An aspartate on a helix of Bacteroidota acylphosphatase marked the site addressed by this nanobody. It lay among aliphatic side chains, beside a strand carrying both acidic and basic residues. All structures and binding outcomes described here came from computational prediction, and none was measured.

Target sequence: MEQTISITISGLVQGVYYRHSTKEKALELGISGVVKNLPDGNVHILATGTADQLDELVHWCKQGPPHAKVKSVDVENLERQVFMSFVIQRS

Starting nanobody: EVQLVESGGGLVQPGGSLRLSCAASGFSISRYTYIGWVRRAPGKGEELVARIYPGDGSTSYADSVKGRFTISADISKNTAYLQMNSLRVEDTAVYYCARLIEVLYDGGYEIAYWGQGTLVTVSS

The predicted pose of the binder on its target:
């Protein structure tokens, strides 16, 4: 039973390997989706997986990689979307 | 479309009780979601009076309402409630249901969505 969530991470989260670390974590968990930097300085993730997989990803996002300083992690449930893998999106 | 619709406000005498409801639509309150009640009174700023994380049922309250107000959630109805007992004149305010974002640095909050508000007037 897979679901899709949007995760918006604020704080000192760009330029600290957040996107690359997210991809590594997502692939470890078996999660598909995309991660990108937003113009406002936030990081945004679309993630599809099981409830347990997504809970683990959200928990990880609160810490992030060692040099990140996470202010908030805002999660919204979305209609289910299908992704072939987990990728970093540049735009 | 995300909506928070409050109801249950009204006029009540000091010592009385009211129950506010907040029906959520466009998102589920069951996971990843903090719901709070914020009030605004004339001459005062915003006060977060109660907060619940429906996912595990944990709650917190402002000192001004502890022991008198109880926040709860019914996940099956996608609705949060605020039971207000032993009401005082100083509880008079517009009460807003809000979806909250926790600020991890200091335990504060930001408001992602506001409801329209429901007026509570406590007067003899």
């Amino acid at each position: 039973m897979e679901q899709t969530i949007s995760i918006t991470i604020s704080g000192l989260v760009q330029g600290v390997y957040y996107r690359h670390s997210t991809k590594e974590k997502a692939l470890e968990l078996g999660i598909s989706g995309v991660v990108k930097n937003l113009p406002d300085g936030n990081v945004h993730i679309l993630a599809t997986g099981t409830a347990d997989q997504l809970d683990e990803l959200v928990h990880w996002c609160k810490q992030g990689p060692p040099h990140a300083k996470v202010k908030s992690v805002d999660v919204e449930n979305l209609e289910r979307q299908v992704f072939m893998s987990f990728v970093i999106q540049r735009s | 479309e995300v909506q928070l619709v409050e109801s249950g406000g009204g006029l009540v005498q000091p010592g009385g009780s009211l129950r506010l409801s907040c029906a959520a639509s466009g998102f589920s309150i069951s996971r990843y979601t903090y719901i709070g009640w914020v009030r605004r009174a004339p001459g005062k700023g915003e006060e977060l009076v109660a907060r619940i994380y429906p996912g595990d049922g944990s709650t917190s309250y402002a000192d001004s309402v502890k022991g008198r107000f109880t926040i709860s959630a019914d996940i099956s109805k996608n609705t949060a409630y605020l039971q207000m007992n032993s009401l005082r004149v100083e509880d008079t305010a517009v009460y807003y249901c809000a979806r909250l974002i926790e600020v991890l640095y200091d335990g504060g909050y930001e408001i992602a969505y506001w409801g329209q508000g429901t007026l509570v007037t406590v007067s003899s």

Residues are numbered sequentially along each chain, not by an antibody scheme. In the binder's first complementarity-determining loop, CDR1, R31 formed a salt bridge with that aspartate, D55, while Y32 hydrogen-bonded to it and rested against target V58 and V75. CDR3 followed the strand: R99 and I101 met target D74, Y113 met target E76, and V103, L104, Y105 and E110 gathered around target K71. Each variant was made from, and compared with, the best design so far, called the template.

## Variant 1

With P54V, V103T and E110D in place, predicted binding rose. In CDR3, the shorter D110 kept the salt bridge to target K71, but T103 only grazed that lysine. Position 54, in CDR2, had no lasting contact either way. Binder S30 gained a hydrogen bond to target N77, and Y113 lost its bond to target E76. These exchanges did not clearly explain the gain. All three edits entered the template.

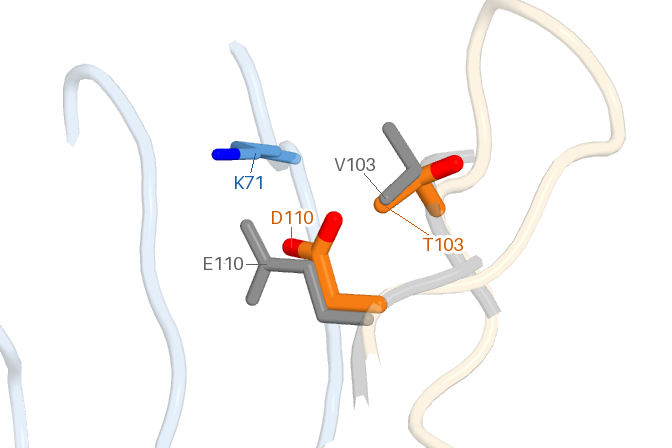
E110D and V103T beside target K71, with old side chains gray, new ones orange and target residues blue. The close-ups each come from a single predicted structure, whose polar contacts are dashed; the text goes by what most predictions agree on, which may be fewer bonds.

## Variant 2

When S58D and I111F were introduced, the modelled complex was weaker. Neither position 58 in CDR2 nor 111 in CDR3 engaged the target steadily, before or after. Binder R31 lost its contacts with target A51, suggesting an indirect effect. The template was retained.

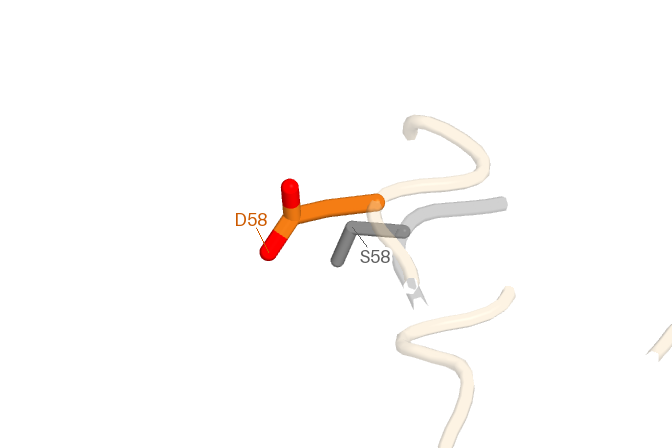
S58D, with no target residue near enough to be drawn.

## Variant 3

The variant carrying R31V, I101N and D110Q was predicted to be strongly affinity-reducing, and was discarded. It could not be placed reliably on the target, so only the old contacts offered clues. Valine and glutamine lacked the charges that had paired with target D55 and K71, and asparagine replaced a hydrocarbon side chain lying against target D74.

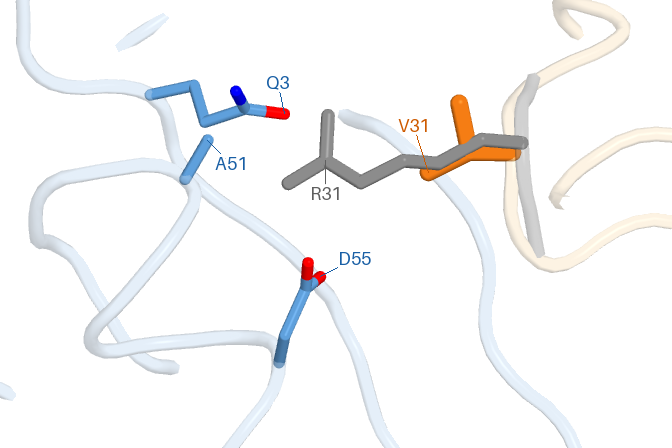
R31V laid onto the template's pose, near target Q3, A51 and D55.

## Variant 4

With S30T, R31H and Y113H in place, computed binding fell. T30 still touched target N77 but made no hydrogen bond. H31, shorter than arginine and usually neutral, offered target D55 a hydrogen bond instead of a salt bridge, a plausible cost. Position 113 remained marginal, and binder R99 lost its bond to the backbone of target V75. The edits were dropped.

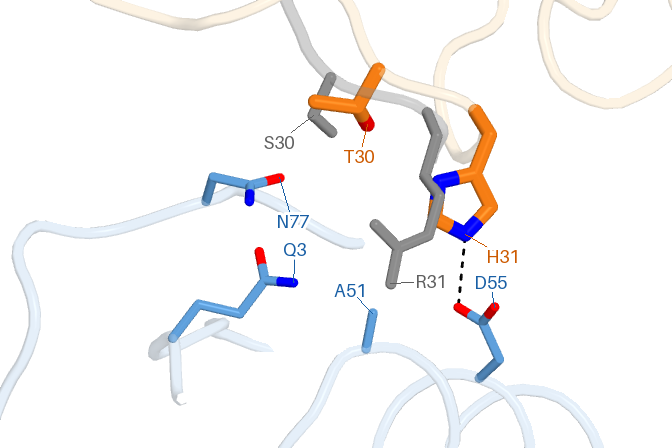
R31H and S30T with target Q3, A51, D55 and N77.

## Variant 5

When S28Y, R31W and Y105W were introduced, the predicted complex was weaker. Y28 in CDR1 newly reached target N77 and E79, and W105 added contact with target G11 and a hydrogen bond to the V70 backbone. W31, however, kept only its packing against target A51. Losing the salt bridge to D55 may have outweighed the additions, and the template stood.

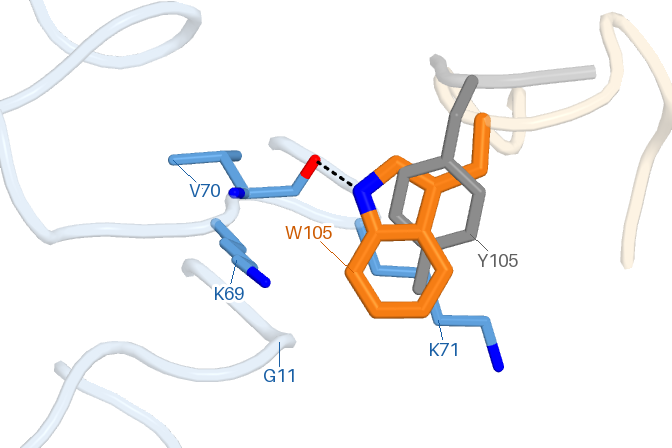
Y105W with target G11, K69, V70 and K71.

## Variant 6

The combination of S28H, R31I and R99Y was classed as sharply reducing predicted affinity. No dependable binding mode emerged. S28 had made no steady contact, but the two arginines had paired with target D55, D74 and E76. Removing both positive charges probably suited this acidic surface poorly. None of the edits was kept.

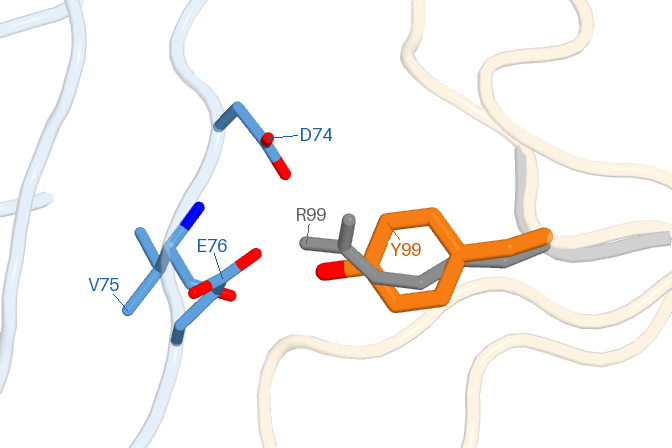
R99Y laid onto the template's pose, near target D74, V75 and E76.

## Variant 7

With R31Y and Y32L in place, predicted binding fell steeply, and the nanobody's position became uncertain. Both original residues had held target D55. Tyrosine could not supply arginine's charge, nor leucine the hydrogen bond of Y32, so CDR1 presumably lost its grip on the helix. The template was unchanged.

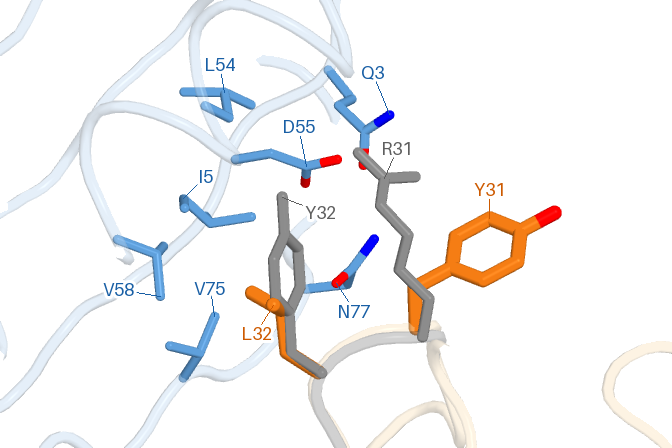
Y32L and R31Y laid onto the template's pose, near target residues including L54, D55, V58 and V75.

## Variant 8

When R99V and L104D were introduced, the modelled complex was much weaker and had no trustworthy geometry. Valine removed the charge facing target D74 and E76. Binder L104 had nestled against target K62, V70, K71 and S72. Although aspartate might seem suited to two lysines, their long hydrocarbon stems may have favored a nonpolar partner. Both edits were rejected.

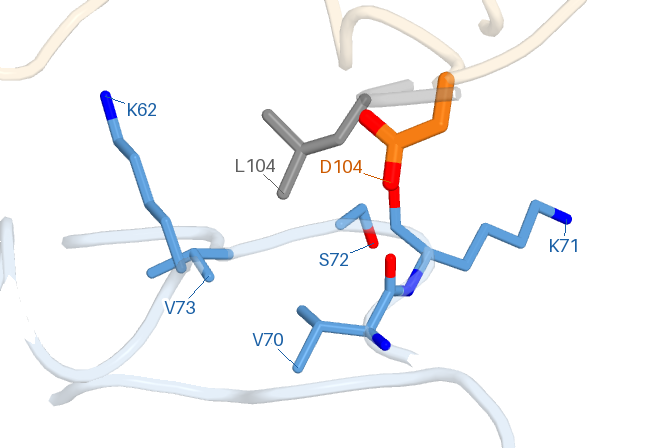
L104D laid onto the template's pose, near target K62, V70, K71, S72 and V73.

## Variant 9

The pair Y32W and R99K was predicted to be affinity-enhancing. Tryptophan, whose ring NH can donate a hydrogen bond, kept the bond to target D55 and the contacts with V58 and V75, and spread onto target Q3, I5, L54 and N77. K99 preserved the salt bridges to target D74 and E76, though not the bond to the V75 backbone.

Elsewhere, binder Y113 regained its bond to target E76, while R31 lost its bond to the target A51 backbone and D110 its bridge to target K71. The broader packing of W32 was the likeliest source of the gain, although neither edit was tested alone. This variant became the template.

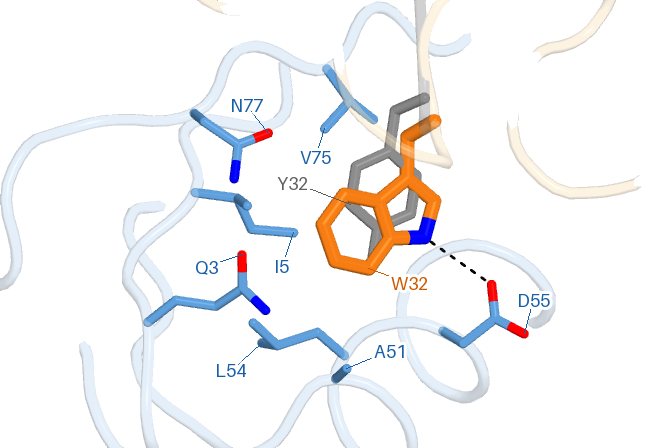
Y32W among target Q3, I5, A51, L54, D55, V75 and N77.

## Variant 10

With I101N and Y105S in place, computed binding dropped sharply, leaving no reliable arrangement of the chains. I101 had leaned on target D74, whereas Y105 had only brushed target V70 and K71. Polar replacements may have removed useful nonpolar surface or altered the shape of CDR3, but those modest contacts did not fully explain so large a loss. The variant was set aside.

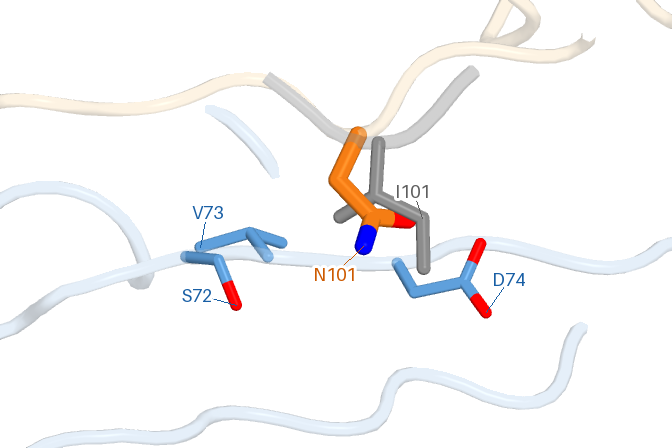
I101N with target S72, V73 and D74.

## Variant 11

When W32L and Y113M were introduced, the predicted complex was far weaker, and its structure was uncertain. Leucine could neither cover the area of the indole ring nor hydrogen-bond to target D55, and methionine lacked tyrosine's hydroxyl for target E76. Either loss could have mattered, and the template kept both aromatics.

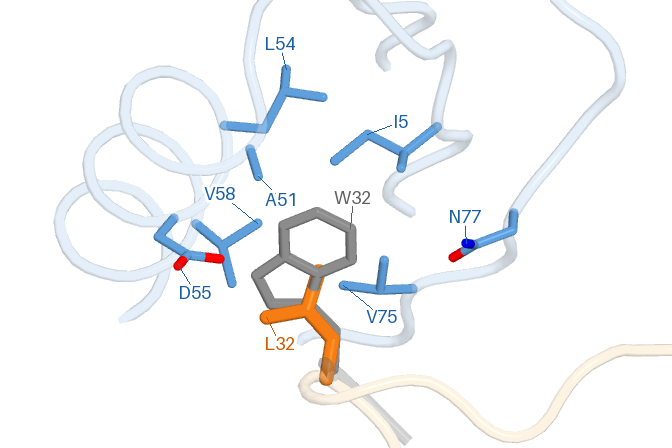
W32L among target I5, A51, L54, D55, V58, V75 and N77.

## Variant 12

Together, T103V and Y105W were classed as enhancing predicted affinity. The old side chains had only skimmed the target. Restored V103 settled against target K71, while W105 lay across target G11, K69, V70 and K71 and hydrogen-bonded to the V70 backbone. Fuller packing at this end of the strand probably helped. W105 had made similar contacts in variant 5, suggesting that its companion edits caused that loss. Both edits joined the template.

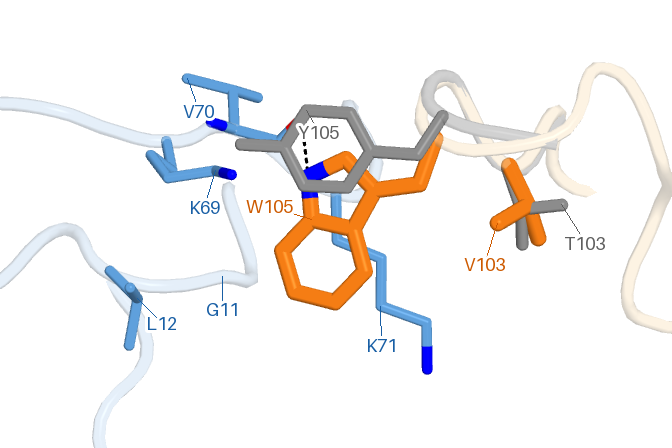
Y105W and T103V with target G11, L12, K69, V70 and K71.

## Variant 13

With F27Y, R31Y and K99Y in place, predicted binding fell greatly. Y27 in CDR1 made closer contact with target E76, but Y31 merely rested on target D55, and Y99 exchanged its salt bridges for a hydrogen bond to target D74. Binder W32 also lost some packing, and Y113 its hydrogen bond. Neutral rings apparently substituted poorly for positive charges, and the edits were not retained.

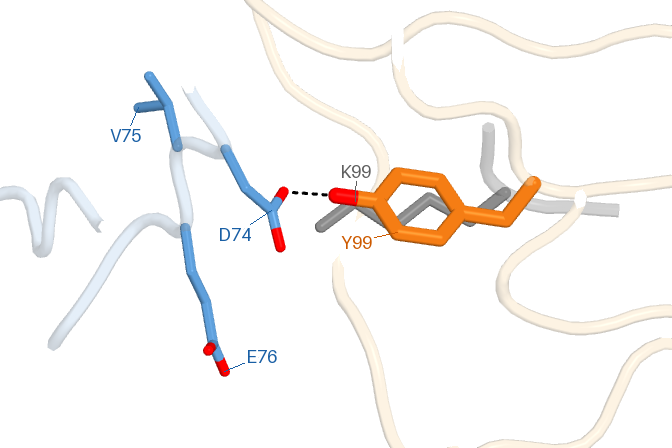
K99Y with target D74, V75 and E76.

## Variant 14

When R31N, W32L and L104D were introduced, the computed complex was much weaker, with no credible placement of the nanobody. The edits removed the charge and the indole that had engaged target D55, and put a carboxylate where leucine had met target K62, V70 and K71. Both ends of the interface probably suffered. The template stood.

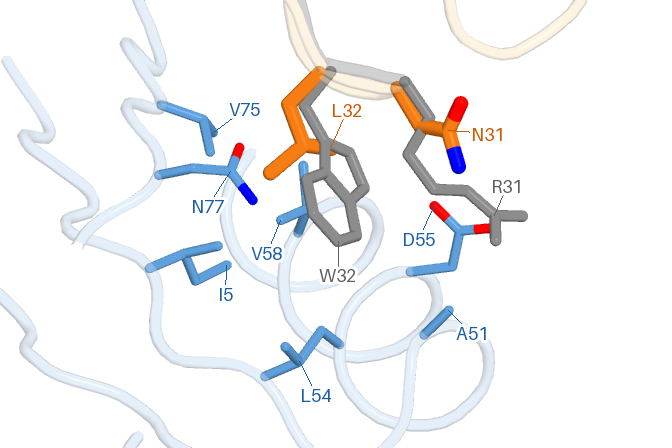
W32L and R31N laid onto the template's pose, near target residues including A51, D55, V58 and V75.

## Variant 15

The variant with S30E and R31H was predicted to be strongly affinity-reducing. E30 touched target N77 without serine's hydrogen bond, and H31 touched target A51 and D55 without a salt bridge. Adding an acid while removing a base made CDR1 more negative near an acidic helix, which may explain the size of the loss. Neither edit was carried forward.

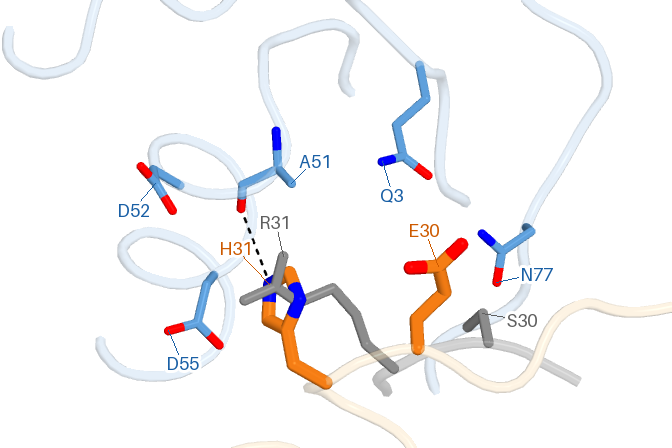
R31H and S30E with target Q3, A51, D52, D55 and N77.

## Variant 16

With S30L, L104W and W105Q in place, modelled binding fell steeply. L30 traded the hydrogen bond to target N77 for packing. The bulkier W104 lost leucine's contact with target K62 and its backbone-to-backbone bond with target K71, and Q105 made no lasting contact. Binder R31 also switched from target D55 to D52, hinting at a wider disturbance. The variant was discarded.

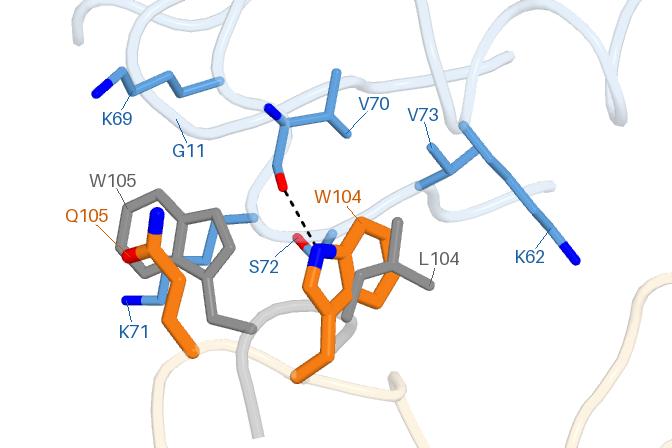
L104W and W105Q with target residues including G11, K62, V70 and K71.

## Variant 17

When W32F and I101L were introduced, the predicted complex was weaker. F32, smaller than tryptophan and without a side-chain donor, retained only target V58 and V75. L101 still lay against target D74, making position 32 the more likely cause, although binder S30 and W105 also lost their hydrogen bonds. The template was kept.

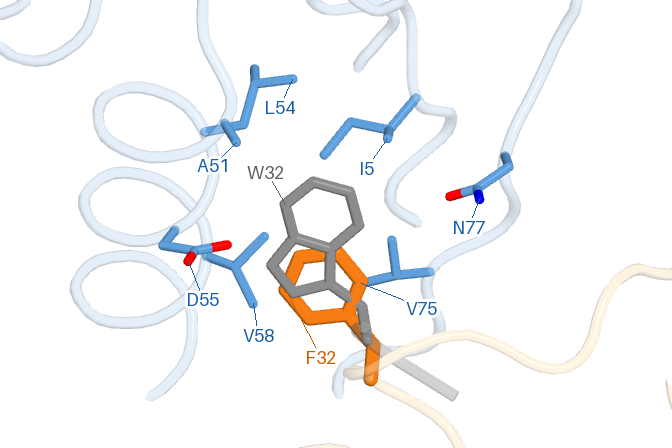
W32F among target I5, A51, L54, D55, V58, V75 and N77.

## Variant 18

The pair S30W and I101V was classed as reducing predicted affinity. W30 hydrogen-bonded to target Q3 instead of N77 and lay against N77, which binder W32 no longer touched. The two large rings may have competed for that surface. V101 kept the contact with target D74, but a cost from its smaller size could not be excluded. Both edits were dropped.

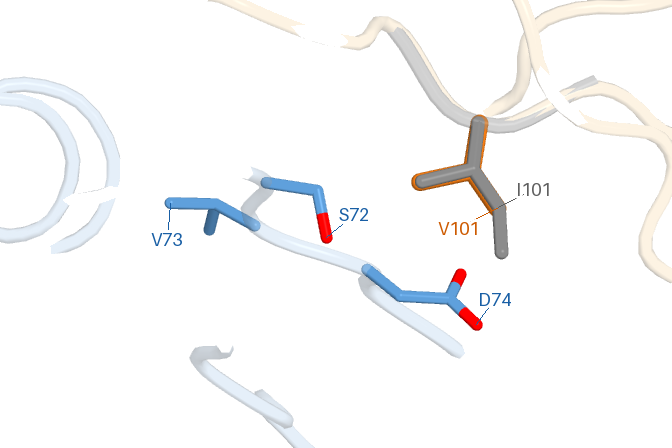
I101V with target S72, V73 and D74.

## The resulting design

Variant 12 was the best overall and was predicted to bind far better than the starting nanobody. It carried Y32W, P54V, R99K, Y105W and E110D, with position 103 returned to valine.

Final sequence: EVQLVESGGGLVQPGGSLRLSCAASGFSISRWTYIGWVRRAPGKGEELVARIYVGDGSTSYADSVKGRFTISADISKNTAYLQMNSLRVEDTAVYYCAKLIEVLWDGGYDIAYWGQGTLVTVSS

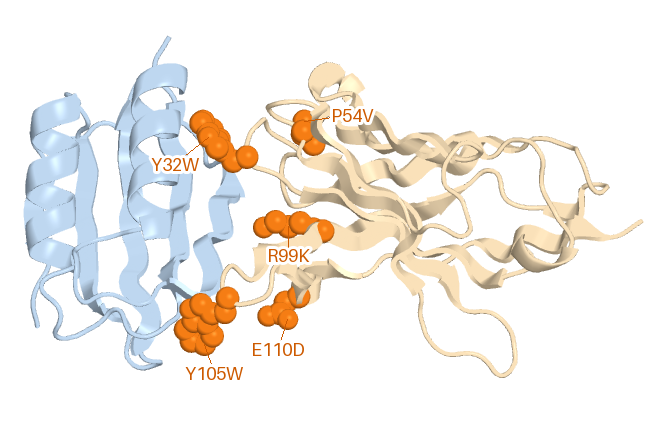
The whole final complex, with the target pale blue, the binder pale orange and side chains that differ from the start as orange spheres.

Because edits always came in groups, the preferences of single positions remained inferences. The predictions favored positive charges opposite the target's acids: arginine at binder position 31 for D55, and lysine or arginine at 99 for D74 and E76. They also favored tryptophan at 32, where one side chain both covered the surface between helix and strand and hydrogen-bonded to target D55.

Along the strand, the favored binder residues were nonpolar I101, V103 and L104, followed by a broad W105, with the last two also bonding to the target backbone. Binder S30 and Y113 added hydrogen bonds to target N77 and E76, while V54 and D110 had no steady contact in the final interface. The changes to avoid, according to the predictions, were neutral residues at 31 or 99, leucine or phenylalanine at 32, bulky or acidic residues at 30, and smaller polar or charged side chains in place of the packing residues at 101, 104 and 105.